The target is a bacterial cyclophilin-like domain-containing protein. The site that the binder, a nanobody, is modeled against consists mostly of strands, with adjoining loops.

Target sequence: MKDIILHIGDRKIPAVLNDTVAAKDFETRLPFHTAGYDSGIDYCCTAKEGKSDPNERQAGWKNGDINLAGGWFALLYAGEEGSKAYEDLMIIGRLEDVNDLKGLPKAIEITVTAAD

Starting nanobody: QWQLVESGGGLVQAGGSLRLSCTASGFTGTIILTGWYRQTAGNEREWVAFIASDGYIDYADSVKGRFTISRDNAKNTVYLQMNSLKPEDTAVYYCATIENYDNAKWSWGQGTPVTVSS

In silico complex, binder last:
Amino acid sequence: MKDIILHIGDRKIPAVLNDTVAAKDFETRLPFHTAGYDSGIDYCCTAKEGKSDPNERQAGWKNGDINLAGGWFALLYAGEEGSKAYEDLMIIGRLEDVNDLKGLPKAIEITVTAAD
Amino acid sequence: QWQLVESGGGLVQAGGSLRLSCTASGFTGTIILTGWYRQTAGNEREWVAFIASDGYIDYADSVKGRFTISRDNAKNTVYLQMNSLKPEDTAVYYCATIENYDNAKWSWGQGTPVTVSS
Repeated sequence: MKDIILHIGDRKIPAVLNDTVAAKDFETRLPFHTAGYDSGIDYCCTAKEGKSDPNERQAGWKNGDINLAGGWFALLYAGEEGSKAYEDLMIIGRLEDVNDLKGLPKAIEITVTAAD
Repeated sequence: QWQLVESGGGLVQAGGSLRLSCTASGFTGTIILTGWYRQTAGNEREWVAFIASDGYIDYADSVKGRFTISRDNAKNTVYLQMNSLKPEDTAVYYCATIENYDNAKWSWGQGTPVTVSS
């Protein structure tokens, strides 16, 4: 598990990467820069996929999960109860507190760095 | 290197229509997402609409049913068709895009003013 910081405007939002193949590959890409928008269930930011293990893909999420799949780096903050309809997710980590996203604008830019 | 140029703004009576254009020129990447924003003096930019390369489209509640965003890939142009215009729609309209997947950031045009007279 690896601690990371999401830098969005003046906010420094703590999160943690898991031990999946995709999360370990993503760690090698830090500092990672992207941009995206609030879809109503996530902040959906562009990102190319890296290495992943297909056996680690899943259906559904828990709110707070971070997905890196399908060309998106997504901060999933809502919609977990209907999320099983999304069957090809690659969860690479979690926000420590999903409420840290409250009040962000519709459009964002993110820089992801290692913590310390 | 590359630019976003808005056009199509002007003065129109309430109930009228305008079509705004946002043309990307000189760019070397793939445009992933284009949006329209608007701004009045002394206020922050307000989101109006998005269109994504995958077909996703969304609108602010204040313009749903009146505004339509569309794209012409052959011209690298995104349109905002604004119908049933109200004086409250008076603003400078900006387009903004995301190009590239990694190291993406928002790029903004210079804006095109729209005035809706009562």

All structures here are computed, and the effects on binding are estimates that no experiment has tested. Residues are numbered sequentially along each chain, without an antibody numbering scheme. Each round makes one or more swaps in the baseline, the best nanobody so far.

Round 1 combines F50→V/Y101→D. In the starting design, F50 of CDR2 rests against target Y37 and K106, and Y101 of CDR3 against target T46, A47 and K48. The pair gives a predicted loss. The variant cannot be placed reliably on the target; removing aromatic bulk may be the cause, but neither swap can be singled out.

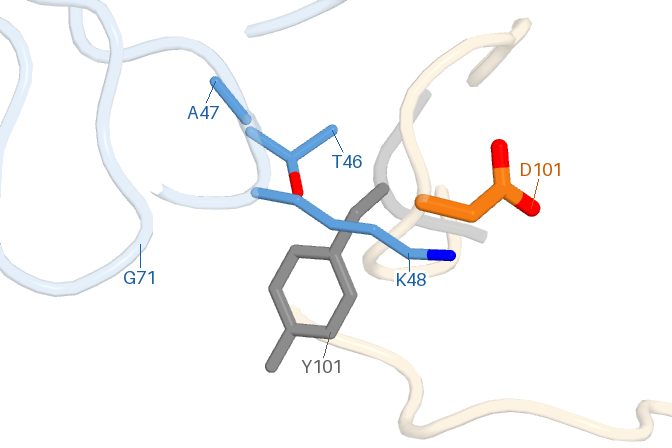
Y101→D, with the old side chain in gray, the new one in orange, and target T46, A47, K48 and G71 in blue. Here and below, any dashes link polar atoms that lie close in one sampled model; the text counts only contacts that most of the models share.

Round 2 makes N103→S in CDR3, where the asparagine touches target H33 and forms a backbone-to-backbone hydrogen bond with it. Predicted affinity is essentially unchanged, and the baseline stays. Serine only grazes target T34, A35 and T46, and binder Y101 leaves target A47 and K48, so these contacts and the H33 bond seem dispensable in the starting design.

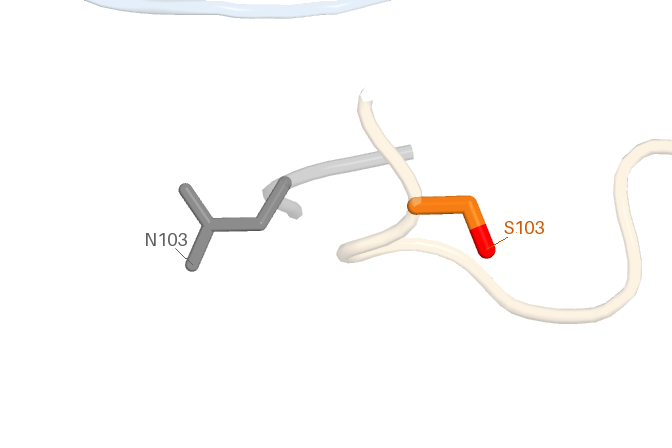
N103→S, with the old binder superimposed on the new pose and no target residue near enough to draw.

In round 3, Y56→F removes the hydroxyl from a CDR2 ring that lies against target Y37. The variant is predicted to bind about as well and is not adopted. Phenylalanine keeps the contact, suggesting that the hydroxyl adds little.

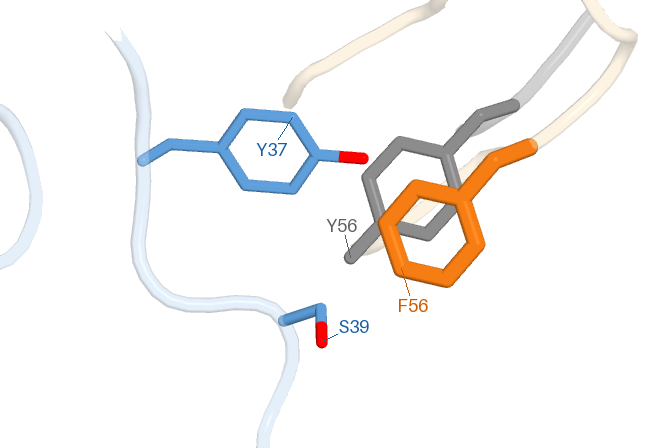
Y56→F beside target Y37 and S39.

Round 4 tests F50→H, replacing the ring that meets target Y37 and K106. Predicted affinity increases sharply, and H50 enters the baseline. Histidine keeps both partners, while the binder's own framework Y37 gains contact with target A107 and binder Y101 reaches target G71. A smaller, polar ring may suit the neighboring tyrosine and lysine better, letting the wider interface settle.

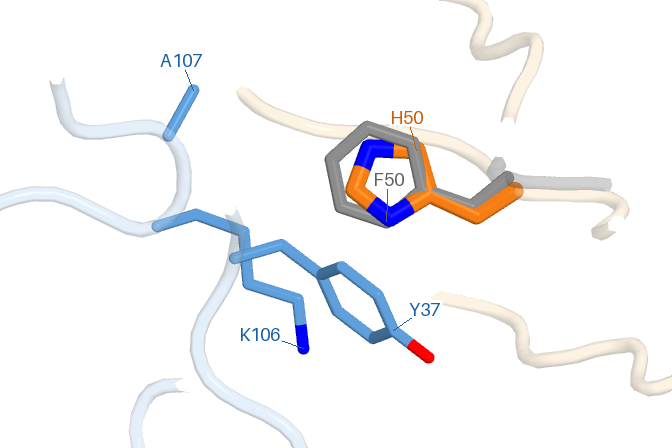
F50→H with target Y37, K106 and A107.

Round 5 introduces W106→K in CDR3. The tryptophan lies against target A107 and hydrogen-bonds to the backbone of target G36 and I108, while its own backbone bonds to target E109. The swap is expected to reduce affinity greatly and is dropped. No dependable pose emerges, probably because a flexible, charged chain cannot replace the indole's flat surface and fixed hydrogen-bond donor.

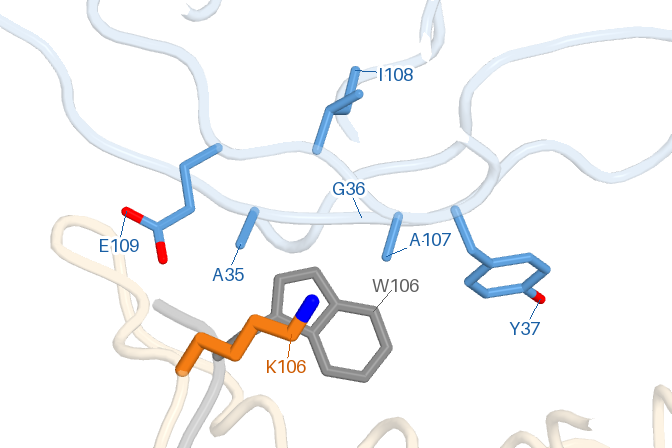
W106→K with target A35, G36, Y37, A107, I108 and E109.

Round 6 pairs I32→L/H50→F. I32 in CDR1 contacts target T46, and H50 contacts target Y37 and K106. The result is a large predicted loss. Leucine still meets T46, whereas phenylalanine retains only Y37. Undoing the round 4 swap is a likely contributor, although the leucine's share is unknown.

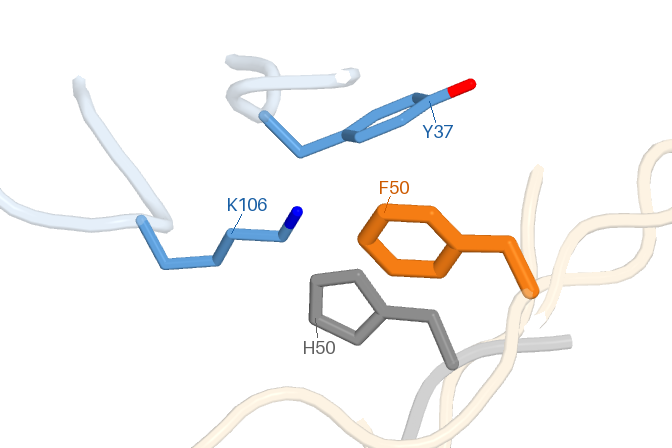
H50→F next to target Y37 and K106.

In round 7, L33→Y changes a CDR1 leucine that leans on target Y37. This variant is predicted to bind much more weakly. The new tyrosine still touches that residue, but binder Y56 no longer does, which suggests that the larger ring crowds its neighbors.

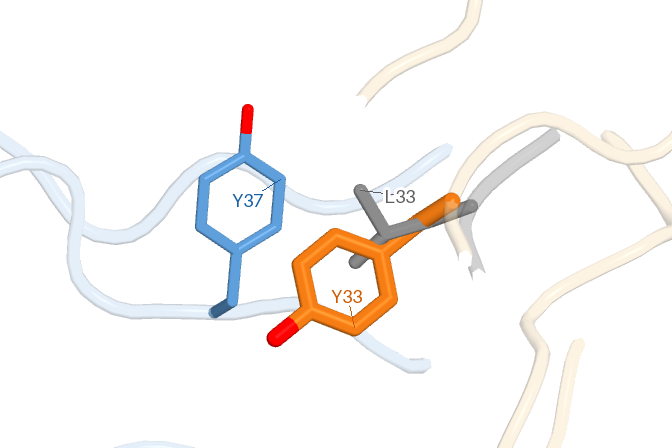
L33→Y beside target Y37.

Round 8 applies Y56→M/I98→Y, where Y56 touches target Y37 and I98 of CDR3 sits on target A35. Predicted affinity decreases steeply, and the baseline stands. The variant has no trustworthy pose. Tyrosine may be too bulky against the target strand, but its effect cannot be separated from that of methionine.

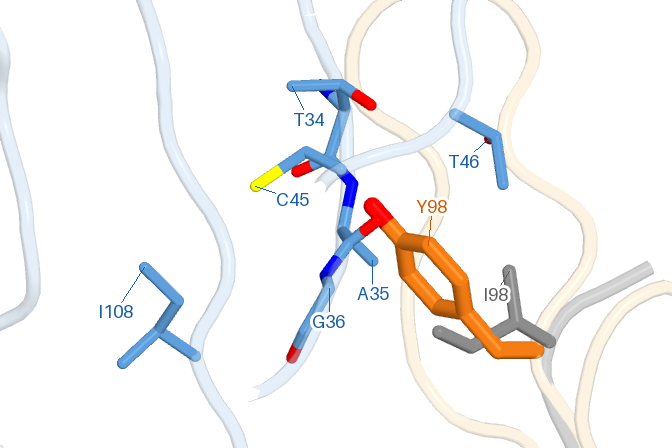
I98→Y, with the variant superimposed on the earlier pose, near target T34, A35, G36, T46 and I108.

Round 9 makes L33→V, again replacing the leucine against target Y37. The swap is expected to enhance affinity and is carried forward. Valine keeps that contact and adds target W72. Taken with round 7, this suggests that a compact hydrophobic side chain fits these aromatic residues best.

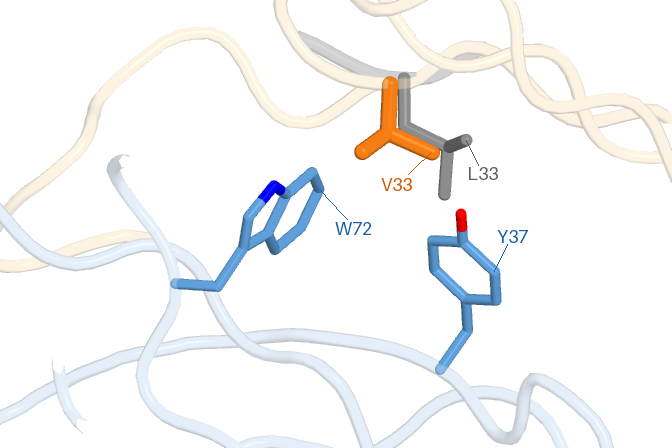
L33→V with target Y37 and W72.

Round 10 tests Y101→L. In the current baseline, the tyrosine lies along target A47, K48 and G71, and its backbone hydrogen-bonds to target T46 and A47. A predicted loss follows, so tyrosine stays. Leucine merely brushes T46, and nearby contacts rearrange, with binder I32 replacing V33 against target W72. The long ring may be needed to hold CDR3 against the target loops.

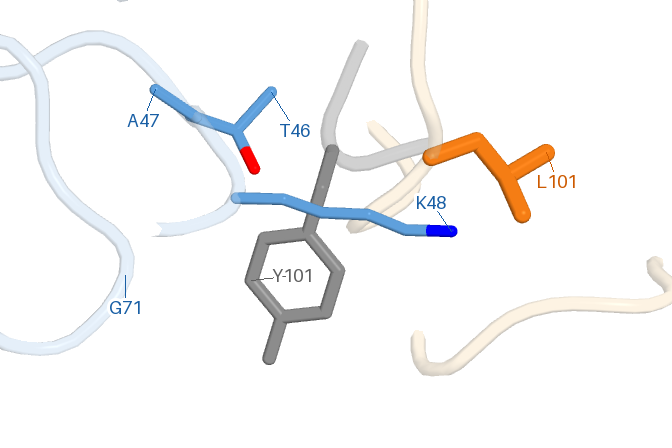
Y101→L with target T46, A47, K48 and G71.

Round 11 alters adjacent CDR3 residues with D102→L/N103→Q. D102 forms a salt bridge with target R29, touches target K48 and hydrogen-bonds to that lysine's backbone; N103 pairs backbones with target H33. The variant is predicted to bind far more weakly. Its placement is uncertain, and although losing the charge pair is a plausible cause, neither swap is tested alone.

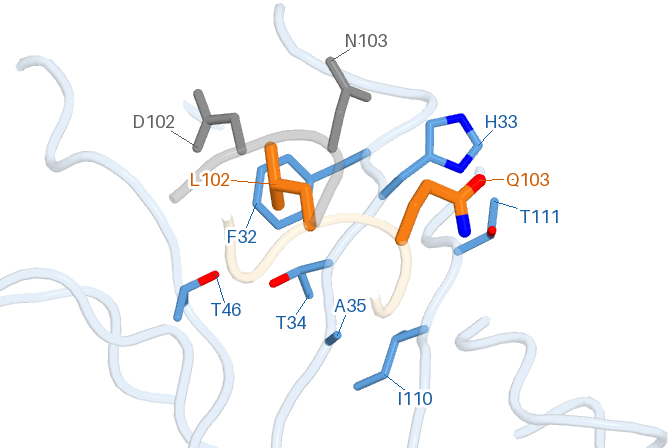
D102→L/N103→Q, with the variant superimposed on the earlier pose, near target F32, H33, T34, A35 and T46.

Round 12 combines Y56→R/N103→D. By now Y56 only skims target Y37 and S39, while N103 retains its backbone bond to target H33. The pair brings a predicted gain, and both swaps join the baseline. Arginine lies against target W72, and aspartate preserves the H33 bond. A cation against an aromatic ring is often favorable, but the gain could come from either swap.

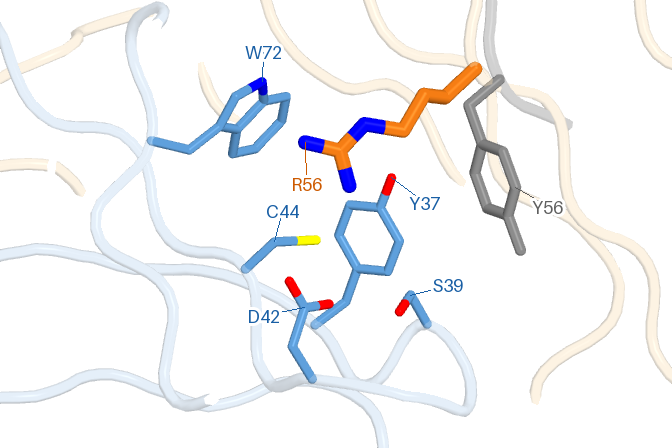
Y56→R with target Y37, S39, D42, C44 and W72.

In round 13, Y101→I replaces the tyrosine that spans target T46, A47, K48 and G71. Predicted affinity decreases greatly. Isoleucine makes only glancing contact with K48, the position's backbone bonds disappear, and binder V33 and R56 both leave target W72. Like leucine, it appears unable to seat the loop as the ring does.

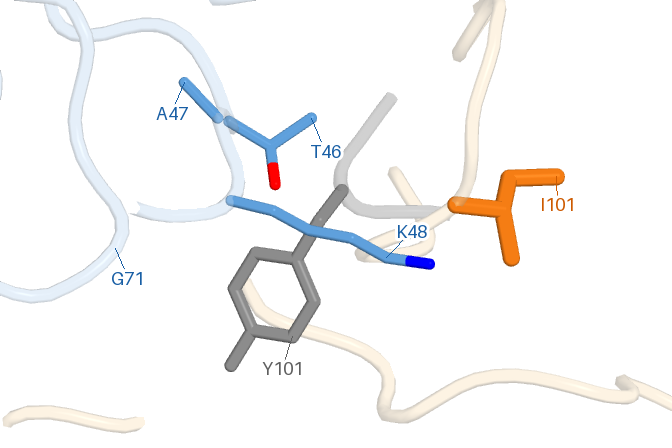
Y101→I with target T46, A47, K48 and G71.

Round 14 makes D58→T/Y101→L. D58 in CDR2 lightly touches target Y37 and S39, and Y101 holds the contacts just described. Together the swaps are expected to reduce affinity sharply. Threonine settles against S39 and binder R56 trades target W72 for a salt bridge with target D42, while leucine scarcely reaches target T46. Round 10 points to the leucine as a likely contributor.

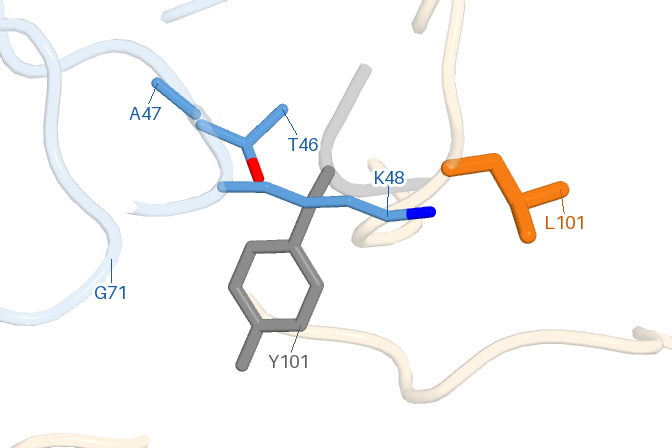
Y101→L in the double variant, with target T46, A47, K48 and G71.

Round 15 takes Y101→L alone, removing the ring from target A47, K48 and G71 while keeping binder D58. The predicted loss is large, more so than on the baseline of round 10. Leucine has no stable target contact, and binder I32 and V33 lose target T46 and W72, respectively. This swap could therefore account for round 14 without the threonine.

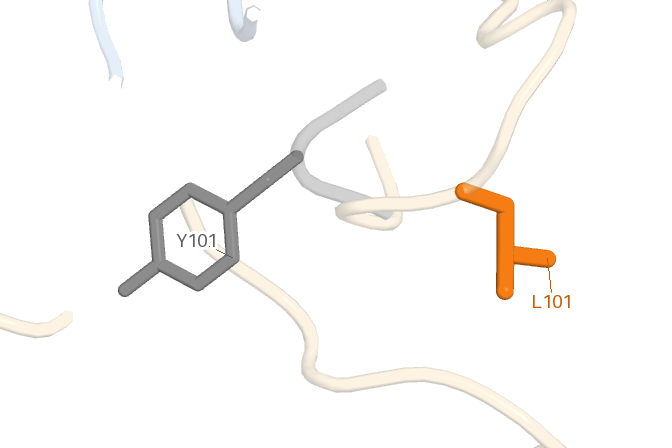
Y101→L, with the old binder superimposed on the new pose and no target residue near enough to draw.

Round 16 tests I32→N at the CDR1 contact with target T46. The variant is predicted to bind more weakly, and isoleucine is retained. Asparagine still touches T46, but binder A104 loses target A35. A polar amide is probably a poorer partner for the threonine's methyl group.

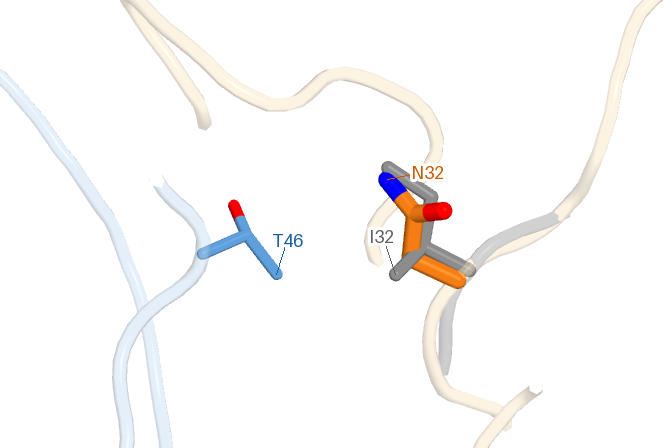
I32→N beside target T46.

In round 17, R56→E reverses the charge of the residue lying on target W72. Predicted affinity decreases, so arginine remains. Glutamate finds no lasting partner, plausibly because an anion suits neither the indole face nor the nearby target D42.

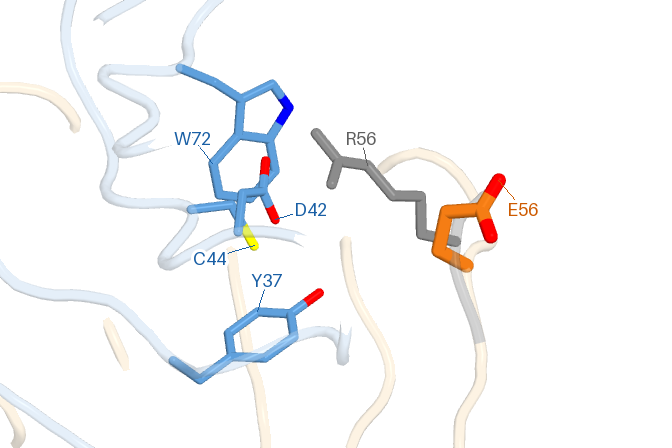
R56→E with target Y37, D42, C44 and W72.

Round 18 makes N100→E at a CDR3 residue whose backbone hydrogen-bonds to target T46. Predicted affinity holds about level, and the swap is not kept. Glutamate makes the same bond, consistent with a contact that depends little on the side chain.

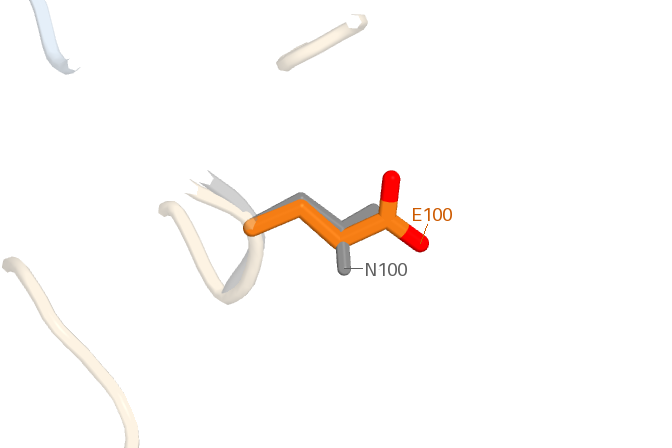
N100→E, with no target residue near enough to draw.

The best design overall is the baseline from round 12, carrying L33→V/F50→H/Y56→R/N103→D. It is predicted to bind much more tightly than the start, and its interface is modeled with confidence.

Final nanobody: QWQLVESGGGLVQAGGSLRLSCTASGFTGTIIVTGWYRQTAGNEREWVAHIASDGRIDYADSVKGRFTISRDNAKNTVYLQMNSLKPEDTAVYYCATIENYDDAKWSWGQGTPVTVSS

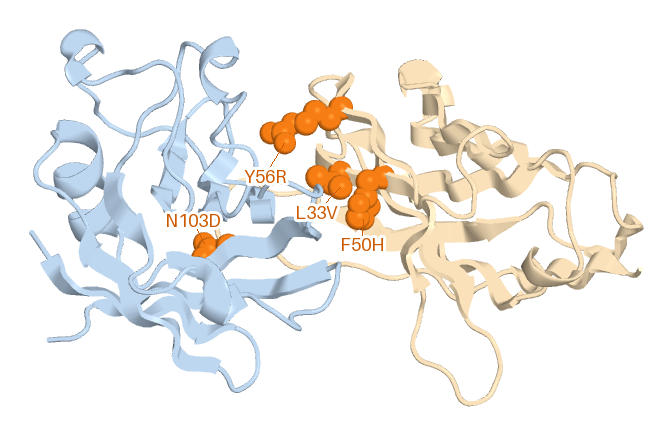
The final complex, with the target in pale blue, the binder in pale orange and the side chains that differ from the start as orange spheres.

Against this target, the predictions favor a CDR3 anchored by large aromatic residues: Y101 along target A47, K48 and G71, and W106 against the strands carrying target G36 and I108. Between them, binder D102 pairs with target R29, though its importance, like that of binder I98 on target A35, is inferred only from combined swaps and contacts. Binder positions 100 and 103 bond through their backbones and tolerate some polar replacements.

In the other binder loops, the predictions favor hydrophobic I32 on target T46, compact V33 against target Y37 and W72, and histidine over phenylalanine at position 50, beside target Y37 and K106. At binder position 56 they prefer arginine to glutamate next to target W72. The binder changes to avoid are leucine or isoleucine at 101, lysine at 106, a bulky ring at 33, a polar amide at 32 and a negative charge at 56.